# Redesigning a nanobody against a Parvimonas Xre-family antitoxin

The target is the Xre-family antitoxin component of a Parvimonas toxin-antitoxin system.

Target sequence: MEIMKIKYDYSKLRGLIIEKFKSLDNFADVLPMGRTTLNNKLQSYNYFTQIEIETICEILQIAKEDRNAIFFTRE

Starting nanobody, numbered sequentially along the chain: QVQLVESGGGLVQAGGSLRLSCAASGFTSDSSWMHWYRQAPGKEREWVAAISARGGRTHYADSVKGRFTISRDNAKNTVYLQMNSLKPEDTAVYYCNVLKIGPSGGIDAYWGQGTQVTVSS

Backbone model:
């Protein structure tokens, strides 16, 4: 049973992706999760794993102190 | 067991070139996402370049775009980083990283031990 009430606001993450990679498609190219999977996670249909968050933070150079604002801001 | 071994680092004068290699074993590199990172003393590790598994599409950090080229040779299970027009700011330990889809469907990440690149002015 999936609890769909918890949704995260990824507006900051989407903005950073566009800033550094110019498109969601370009960013998806560097990850093994694919574009459909990434979209589903950005809409909170699925959630990022710890390793996925760490990997994204390294690629986008997100400082540890910014991780809560980027990944854990609830709608 | 997955192993990544970087090589090709060394001392080079500014403006020079080096070609780094990342030899992979324990998996097929054409089914994985290969990355280069670098870490200068006292700094956070920095993403440099990536080559996708499908199609071989390449992506670069702005700081190296136009100077560095990532490529792969699937017959040799090896990924390369050609570094041209090197600057002292490129001095770092360079790490090879592979991303794979793990058995449970999430991302698995593996790292090499690194190779030192030193660019003198």
């Amino acid at each position: 049973m999936e609890i769909m009430k918890i949704k995260y606001d990824y507006s900051k993450l989407r903005g950073l992706i566009i800033e550094k990679f110019k498109s969601l498609d370009n960013f998806a190219d560097v990850l093994p999760m694919g574009r459909t999977t990434l979209n589903n996670k950005l809409q909170s249909y699925n959630y990022f794993t710890q390793i996925e968050i760490e990997t994204i933070c390294e690629i986008l150079q997100i400082a540890k102190e910014d991780r809560n604002a980027i990944f854990f801001t609830r709608e | 067991q997955v192993q990544l071994v970087e090589s090709g680092g060394g001392l080079v004068q500014a403006g020079g070139s080096l070609r780094l290699s990342c030899a992979a074993s324990g998996f097929t590199s054409d089914s994985s996402w290969m990355h280069w990172y670098r870490q200068a003393p006292g700094k956070e590790r920095e993403w440099v370049a990536a080559i996708s598994a499908r199609g071989g599409r390449t992506h670069y950090a702005d700081s190296v775009k136009g100077r560095f080229t990532i490529s792969r040779d699937n017959a040799k299970n090896t990924v390369y980083l050609q570094m041209n027009s090197l600057k002292p700011e490129d001095t770092a330990v360079y790490y090879c990283n592979v991303l794979k889809i793990g058995p449970s469907g999430g991302i698995d990440a593996y790292w090499g031990q690194g190779t030192q690149v030193t660019v003198s002015s």

Every structure and change in binding described here was computed, not measured.

## Trial 1: H35R/H59L/I107V

Think of H35R/H59L/I107V as a large downgrade to predicted binding. In the starting design, H35 (CDR1) hydrogen-bonded to the backbone of target V30, H59 (CDR2) hydrogen-bonded to target D29, and I107 (CDR3) rested against target P32, I51 and E52. The variant could not be placed reliably on the target. Losing both histidines may have cost it important anchors, but no single change could be blamed.

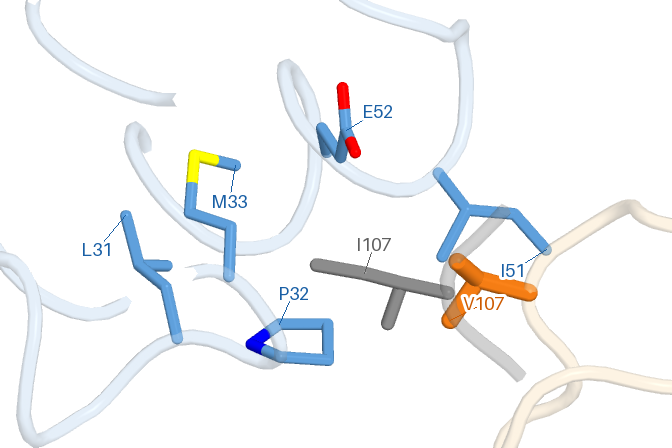
I107V near target P32, I51 and E52, with the old side chain in gray, the new one in orange and target residues in blue. In every panel, a dashed line is a polar contact in that particular model; the text follows the consensus of the predictions, so the two can differ.

## Trial 2: K100F/I101L

Introducing K100F/I101L raised predicted binding, and this variant became the parent. The contacts offered little explanation. In CDR3, F100 only grazed target P32, as the lysine had, and L101 leaned on that proline just as the isoleucine had.

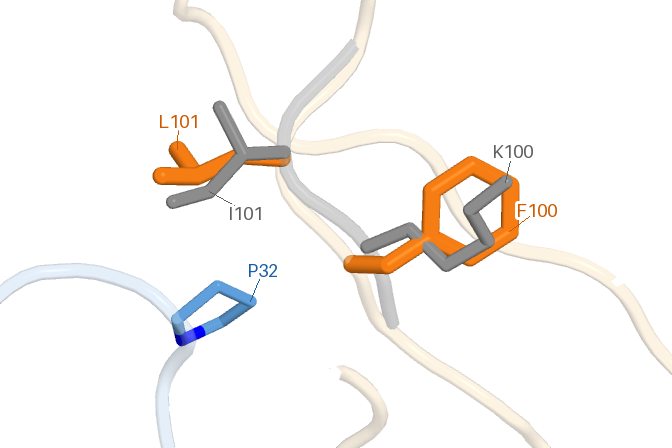
K100F and I101L beside target P32.

## Trial 3: W33N/R54G/G106D

According to the prediction, W33N/R54G/G106D bound about as well as the parent, which was kept. In CDR1, W33 had covered target V30, L31 and P32 and hydrogen-bonded to the backbone of D29 and L31. Asparagine retained only the D29 bond. In CDR3, D106 gained a hydrogen bond to target T49, perhaps compensating, while CDR2 position 54 made no lasting contact either way.

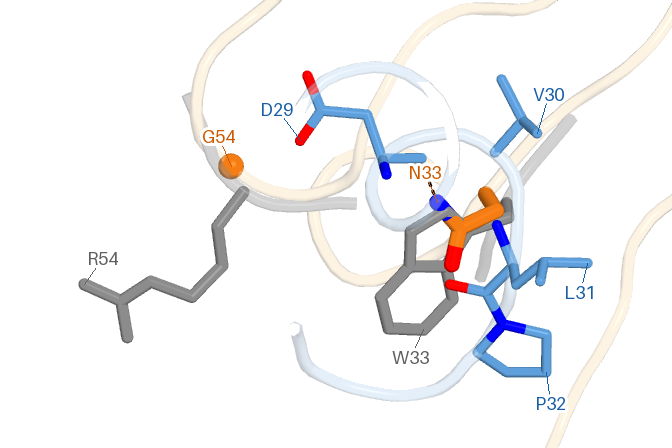
W33N and R54G, with target D29 through P32.

## Trial 4: R57L/L101D/I107A

Consider R57L/L101D/I107A: predicted affinity fell far below the parent's. In CDR2, leucine still touched target D29 but could not form the arginine's salt bridge. D101 hardly reached target P32, and A107 kept P32 while losing L31 and E52. The binder had given up both a charge pair and nonpolar cover around the proline, and either could have mattered.

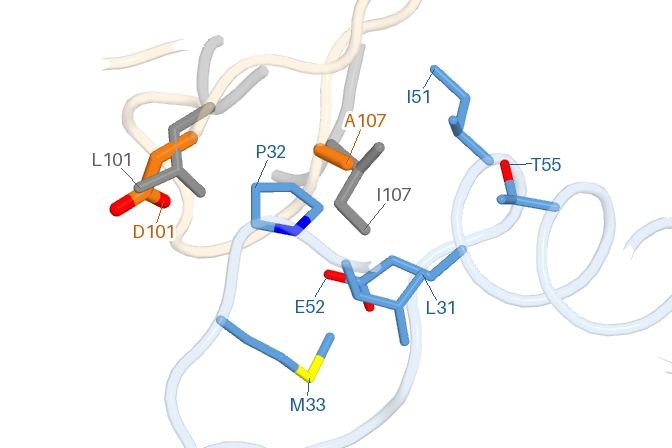
L101D and I107A near target L31, P32 and E52.

## Trial 5: F100W/L101F/G106N

F100W/L101F/G106N amounted to a major setback for predicted binding, with no trustworthy arrangement of the complex. In the parent, L101 lay against target P32, while F100 brushed P32 and G106 brushed target E52. All three replacements were larger, so crowding or a reshaped CDR3 was a possible cause.

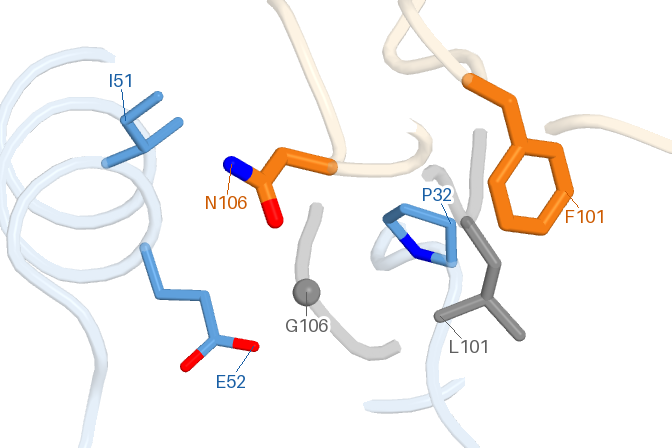
L101F and G106N with target P32, I51 and E52.

## Trial 6: W33Y/R57S/L99F

Introducing W33Y/R57S/L99F sharply lowered predicted binding. The changes touched all three CDRs, replacing the tryptophan along target D29 to P32, the arginine paired with D29, and the leucine against target P32 and T55. Serine cannot form a salt bridge, but the modelled complex was too uncertain to show what any new side chain did.

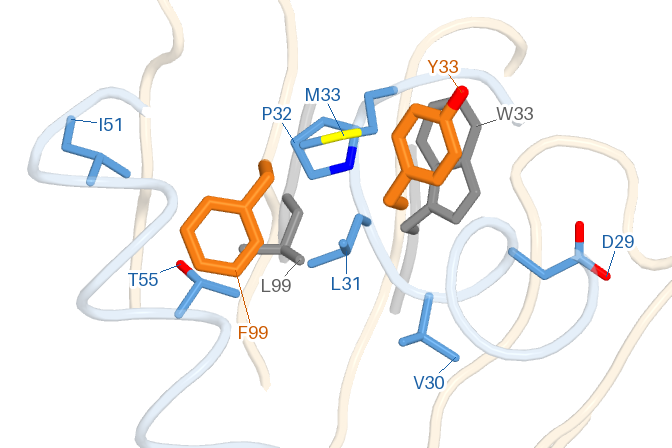
W33Y and L99F with target D29 through P32 and T55.

## Trial 7: L101Y/I107H

The L101Y/I107H variant was predicted to bind much worse than the parent. Y101 merely skimmed target P32 and M33. H107 hydrogen-bonded to the P32 backbone but gave up the isoleucine's packing against L31 and P32. Binder W33 also lost its backbone hydrogen bonds, suggesting that polar rings in CDR3 had disturbed the fit beyond their own positions.

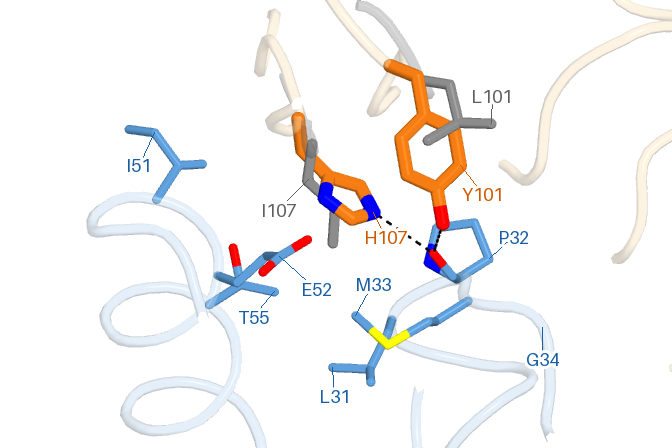
L101Y and I107H near target L31, P32, M33 and E52.

## Trial 8: R57N/L99R/I107T

With R57N/L99R/I107T, predicted affinity dropped steeply, and no dependable binding geometry emerged. The salt-bridging partner of target D29 was gone, and two nonpolar side chains that had flanked target P32 were now charged or polar. Burying such groups against a proline is usually costly, which may have contributed.

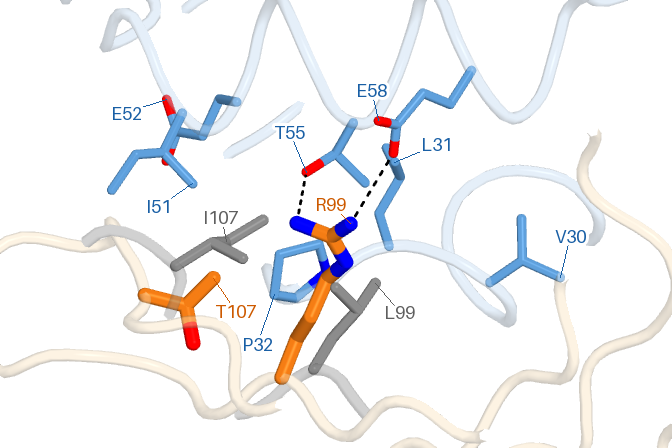
L99R and I107T around target P32, E52 and T55.

## Trial 9: S52L/R57T/I107L

Think of S52L/R57T/I107L as a heavy loss in predicted binding. In CDR2, L52 pressed against target D29, which the serine had only brushed, while T57 lost the salt bridge and scarcely reached it. The aspartate had thus traded a charged partner for a greasy neighbor, probably a poor exchange. L107 kept target P32 and E52 but lost L31.

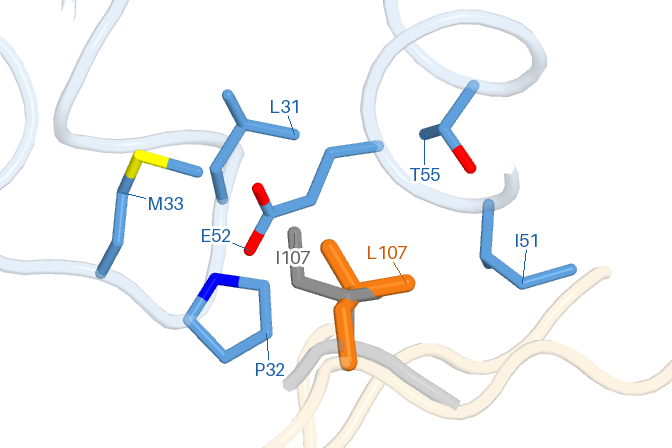
I107L with target L31, P32 and E52.

## Trial 10: R57S/G106R

Introducing R57S/G106R lowered predicted binding. The short serine made only glancing contact with target D29, where arginine had formed a salt bridge. R106 reached target T49, but binder L101 came off target P32. The new contact apparently did not make up for those losses.

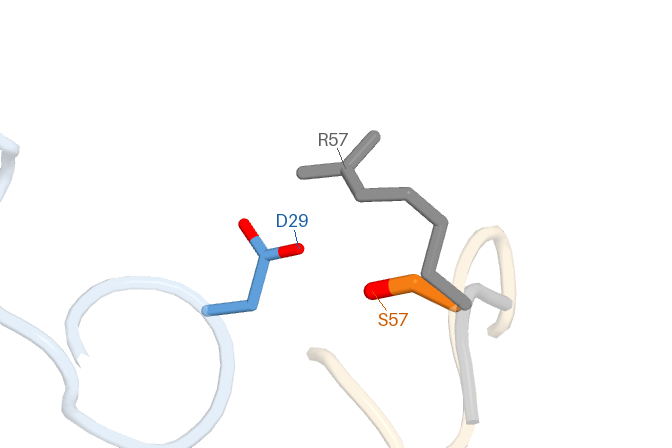
R57S beside target D29.

## Trial 11: W33H/I107M

According to the prediction, W33H/I107M bound much like the parent, which stayed in place. H33 lost contact with target V30 but kept the backbone hydrogen bonds to D29 and L31, plausibly because histidine, like tryptophan, offers a ring NH. Flexible, nonpolar M107 held on to target P32 and E52, exchanging L31 for I51 and T55.

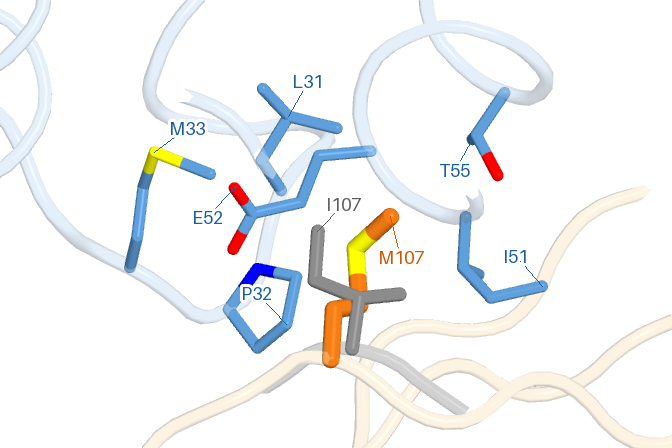
I107M among target L31, P32, I51, E52 and T55.

## Trial 12: H59Y/I107Y

Consider H59Y/I107Y, whose predicted affinity was lower than the parent's. Y59 preserved the histidine's contacts, including the hydrogen bond to target D29, and added target F21. Y107 exchanged target L31 for I51. Elsewhere, binder L99 lost target T55, so the larger rings may have nudged the interface out of place.

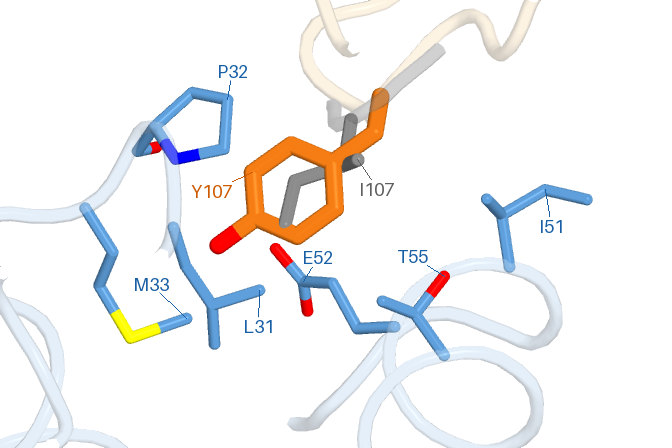
I107Y near target L31, P32, I51, E52 and T55.

## Trial 13: W33N/R54G/G106E

W33N/R54G/G106E was a severe downgrade to predicted binding. N33 kept the backbone bonds to target D29 and L31 without the tryptophan's packing, and G54 stayed clear of the target. Only position 106 differed from trial 3, and glutamate there missed the aspartate's hydrogen bond to target T49. Binder L99 also lost target T55. An extra methylene apparently mattered, despite a new salt bridge between binder D62 and target K20.

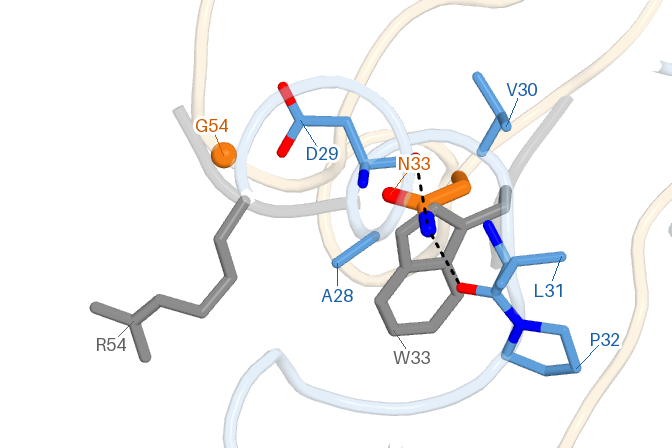
W33N and R54G with target A28 through P32.

## Trial 14: W33N/A53P/G55E

Introducing W33N/A53P/G55E improved predicted binding, making this the new parent. N33 kept the backbone hydrogen bonds to target D29 and L31 and fitted against V30 and L31, though it no longer reached P32. Binder P53 and E55, like the residues they replaced, had no persistent target contact. Proline might have stiffened CDR2, but the contacts did not explain the gain, and asparagine alone could not be credited.

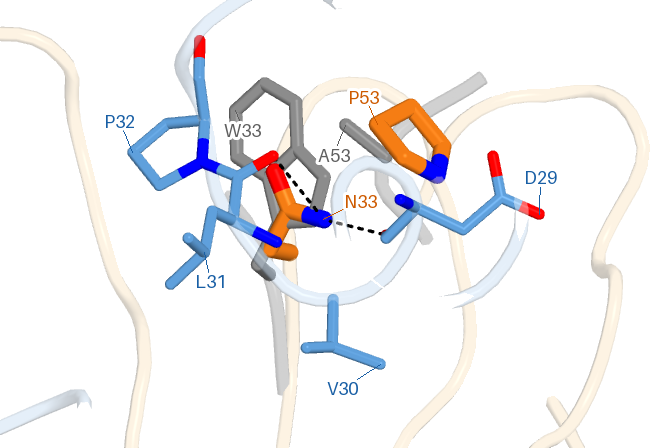
W33N and A53P alongside target D29 through P32.

## Trial 15: S29I/N33W/F100L

The prediction put S29I/N33W/F100L far behind the new parent, without a credible docked structure. Binder S29 in CDR1 had made no lasting contact, F100 had only grazed target P32, and N33 had bonded to the target backbone. Tryptophan had worked at 33 before, so the trouble may have lain in the other changes or in its fit with the altered CDR2.

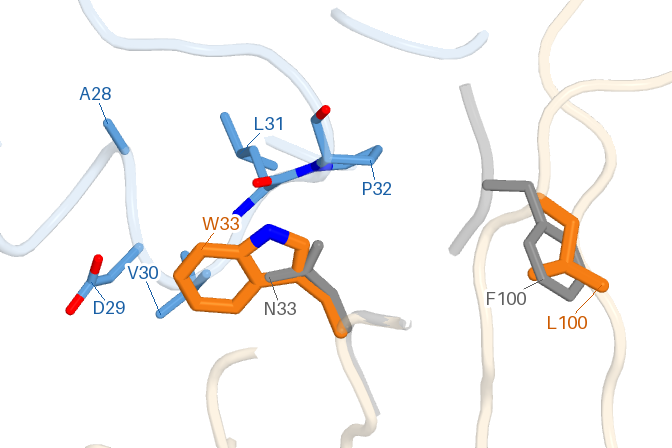
N33W and F100L, laid onto the earlier design's pose, with target A28 through P32.

## Trial 16: R57N/I107L

With R57N/I107L, predicted affinity was essentially unchanged, and the parent was retained. N57 replaced the salt bridge to target D29 with a hydrogen bond, and binder S52 supplied another, suggesting that neutral donors could stand in for the charge. L107 kept target P32 and E52, losing the isoleucine's contacts with M33 and I51.

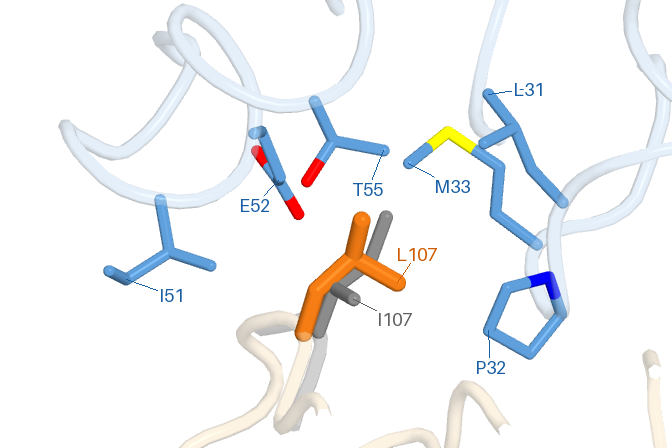
I107L with target P32, M33, I51 and E52.

## Trial 17: S52A/L99F

Think of S52A/L99F as a large step down in predicted binding. A52 sat against target D29 with no hydroxyl to offer, and F99 touched target P32 and T55 as leucine had. However, binder N33 lost its packing with target V30 and L31, and R57 its packing with D29. The central fit seemed to have loosened, and new framework salt bridges to target K20 and K64 did not rescue it.

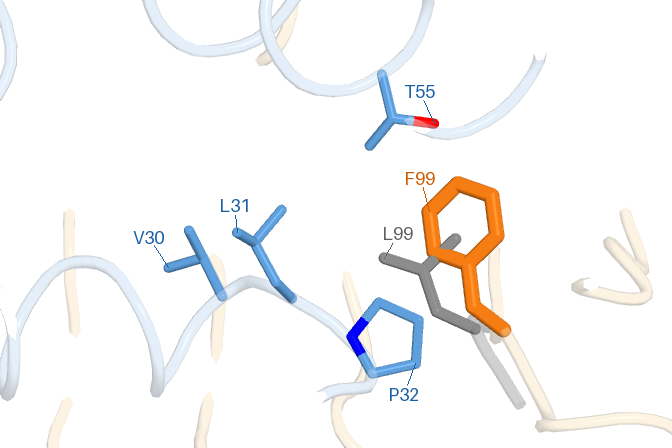
L99F with target V30, L31, P32 and T55.

## The final design

The best design came from trial 14. It carried K100F/I101L and W33N/A53P/G55E, had a confidently modelled interface, and was predicted to bind better than the starting nanobody.

Final sequence: QVQLVESGGGLVQAGGSLRLSCAASGFTSDSSNMHWYRQAPGKEREWVAAISPREGRTHYADSVKGRFTISRDNAKNTVYLQMNSLKPEDTAVYYCNVLFLGPSGGIDAYWGQGTQVTVSS

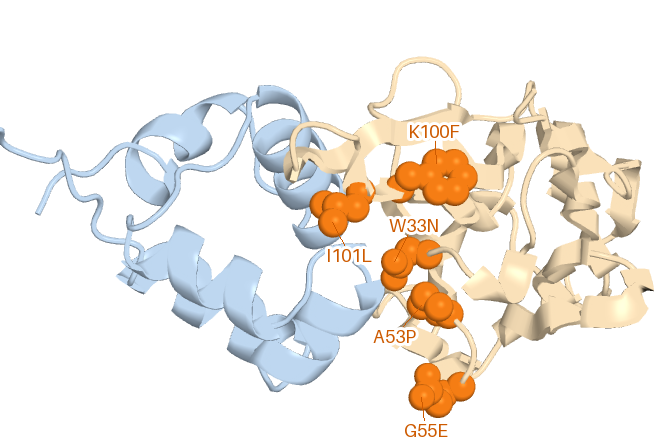
The final complex, with the target in pale blue, the binder in pale orange and side chains that differ from the start as orange spheres.

## What this target wants from a binder

The predictions favor hydrogen-bond donors along target D29 to L31. Binder N33 and H35 met the backbone there, while R57 and H59 engaged the D29 side chain. Tryptophan and histidine also served at 33, and asparagine served at 57 in one setting. Variants with leucine, serine or threonine at 57, or a nonpolar replacement for S52, all fell behind.

Around target P32, the predictions favor medium-sized nonpolar side chains: leucine at 99 and 101, and isoleucine at 107, where methionine or leucine could be tolerated. Aromatic, charged or markedly smaller replacements at these positions appeared only in weaker predicted binders, though always alongside other changes.

The framework completed the modelled interface and is worth preserving: Y37 and R45 met target E58, E46 hydrogen-bonded to target Q61, and W47 covered target F21 and I59. Added contacts were a poor guide by themselves, and the predictions favor keeping the fit from target D29 to P32 intact over reaching for new partners at the edge.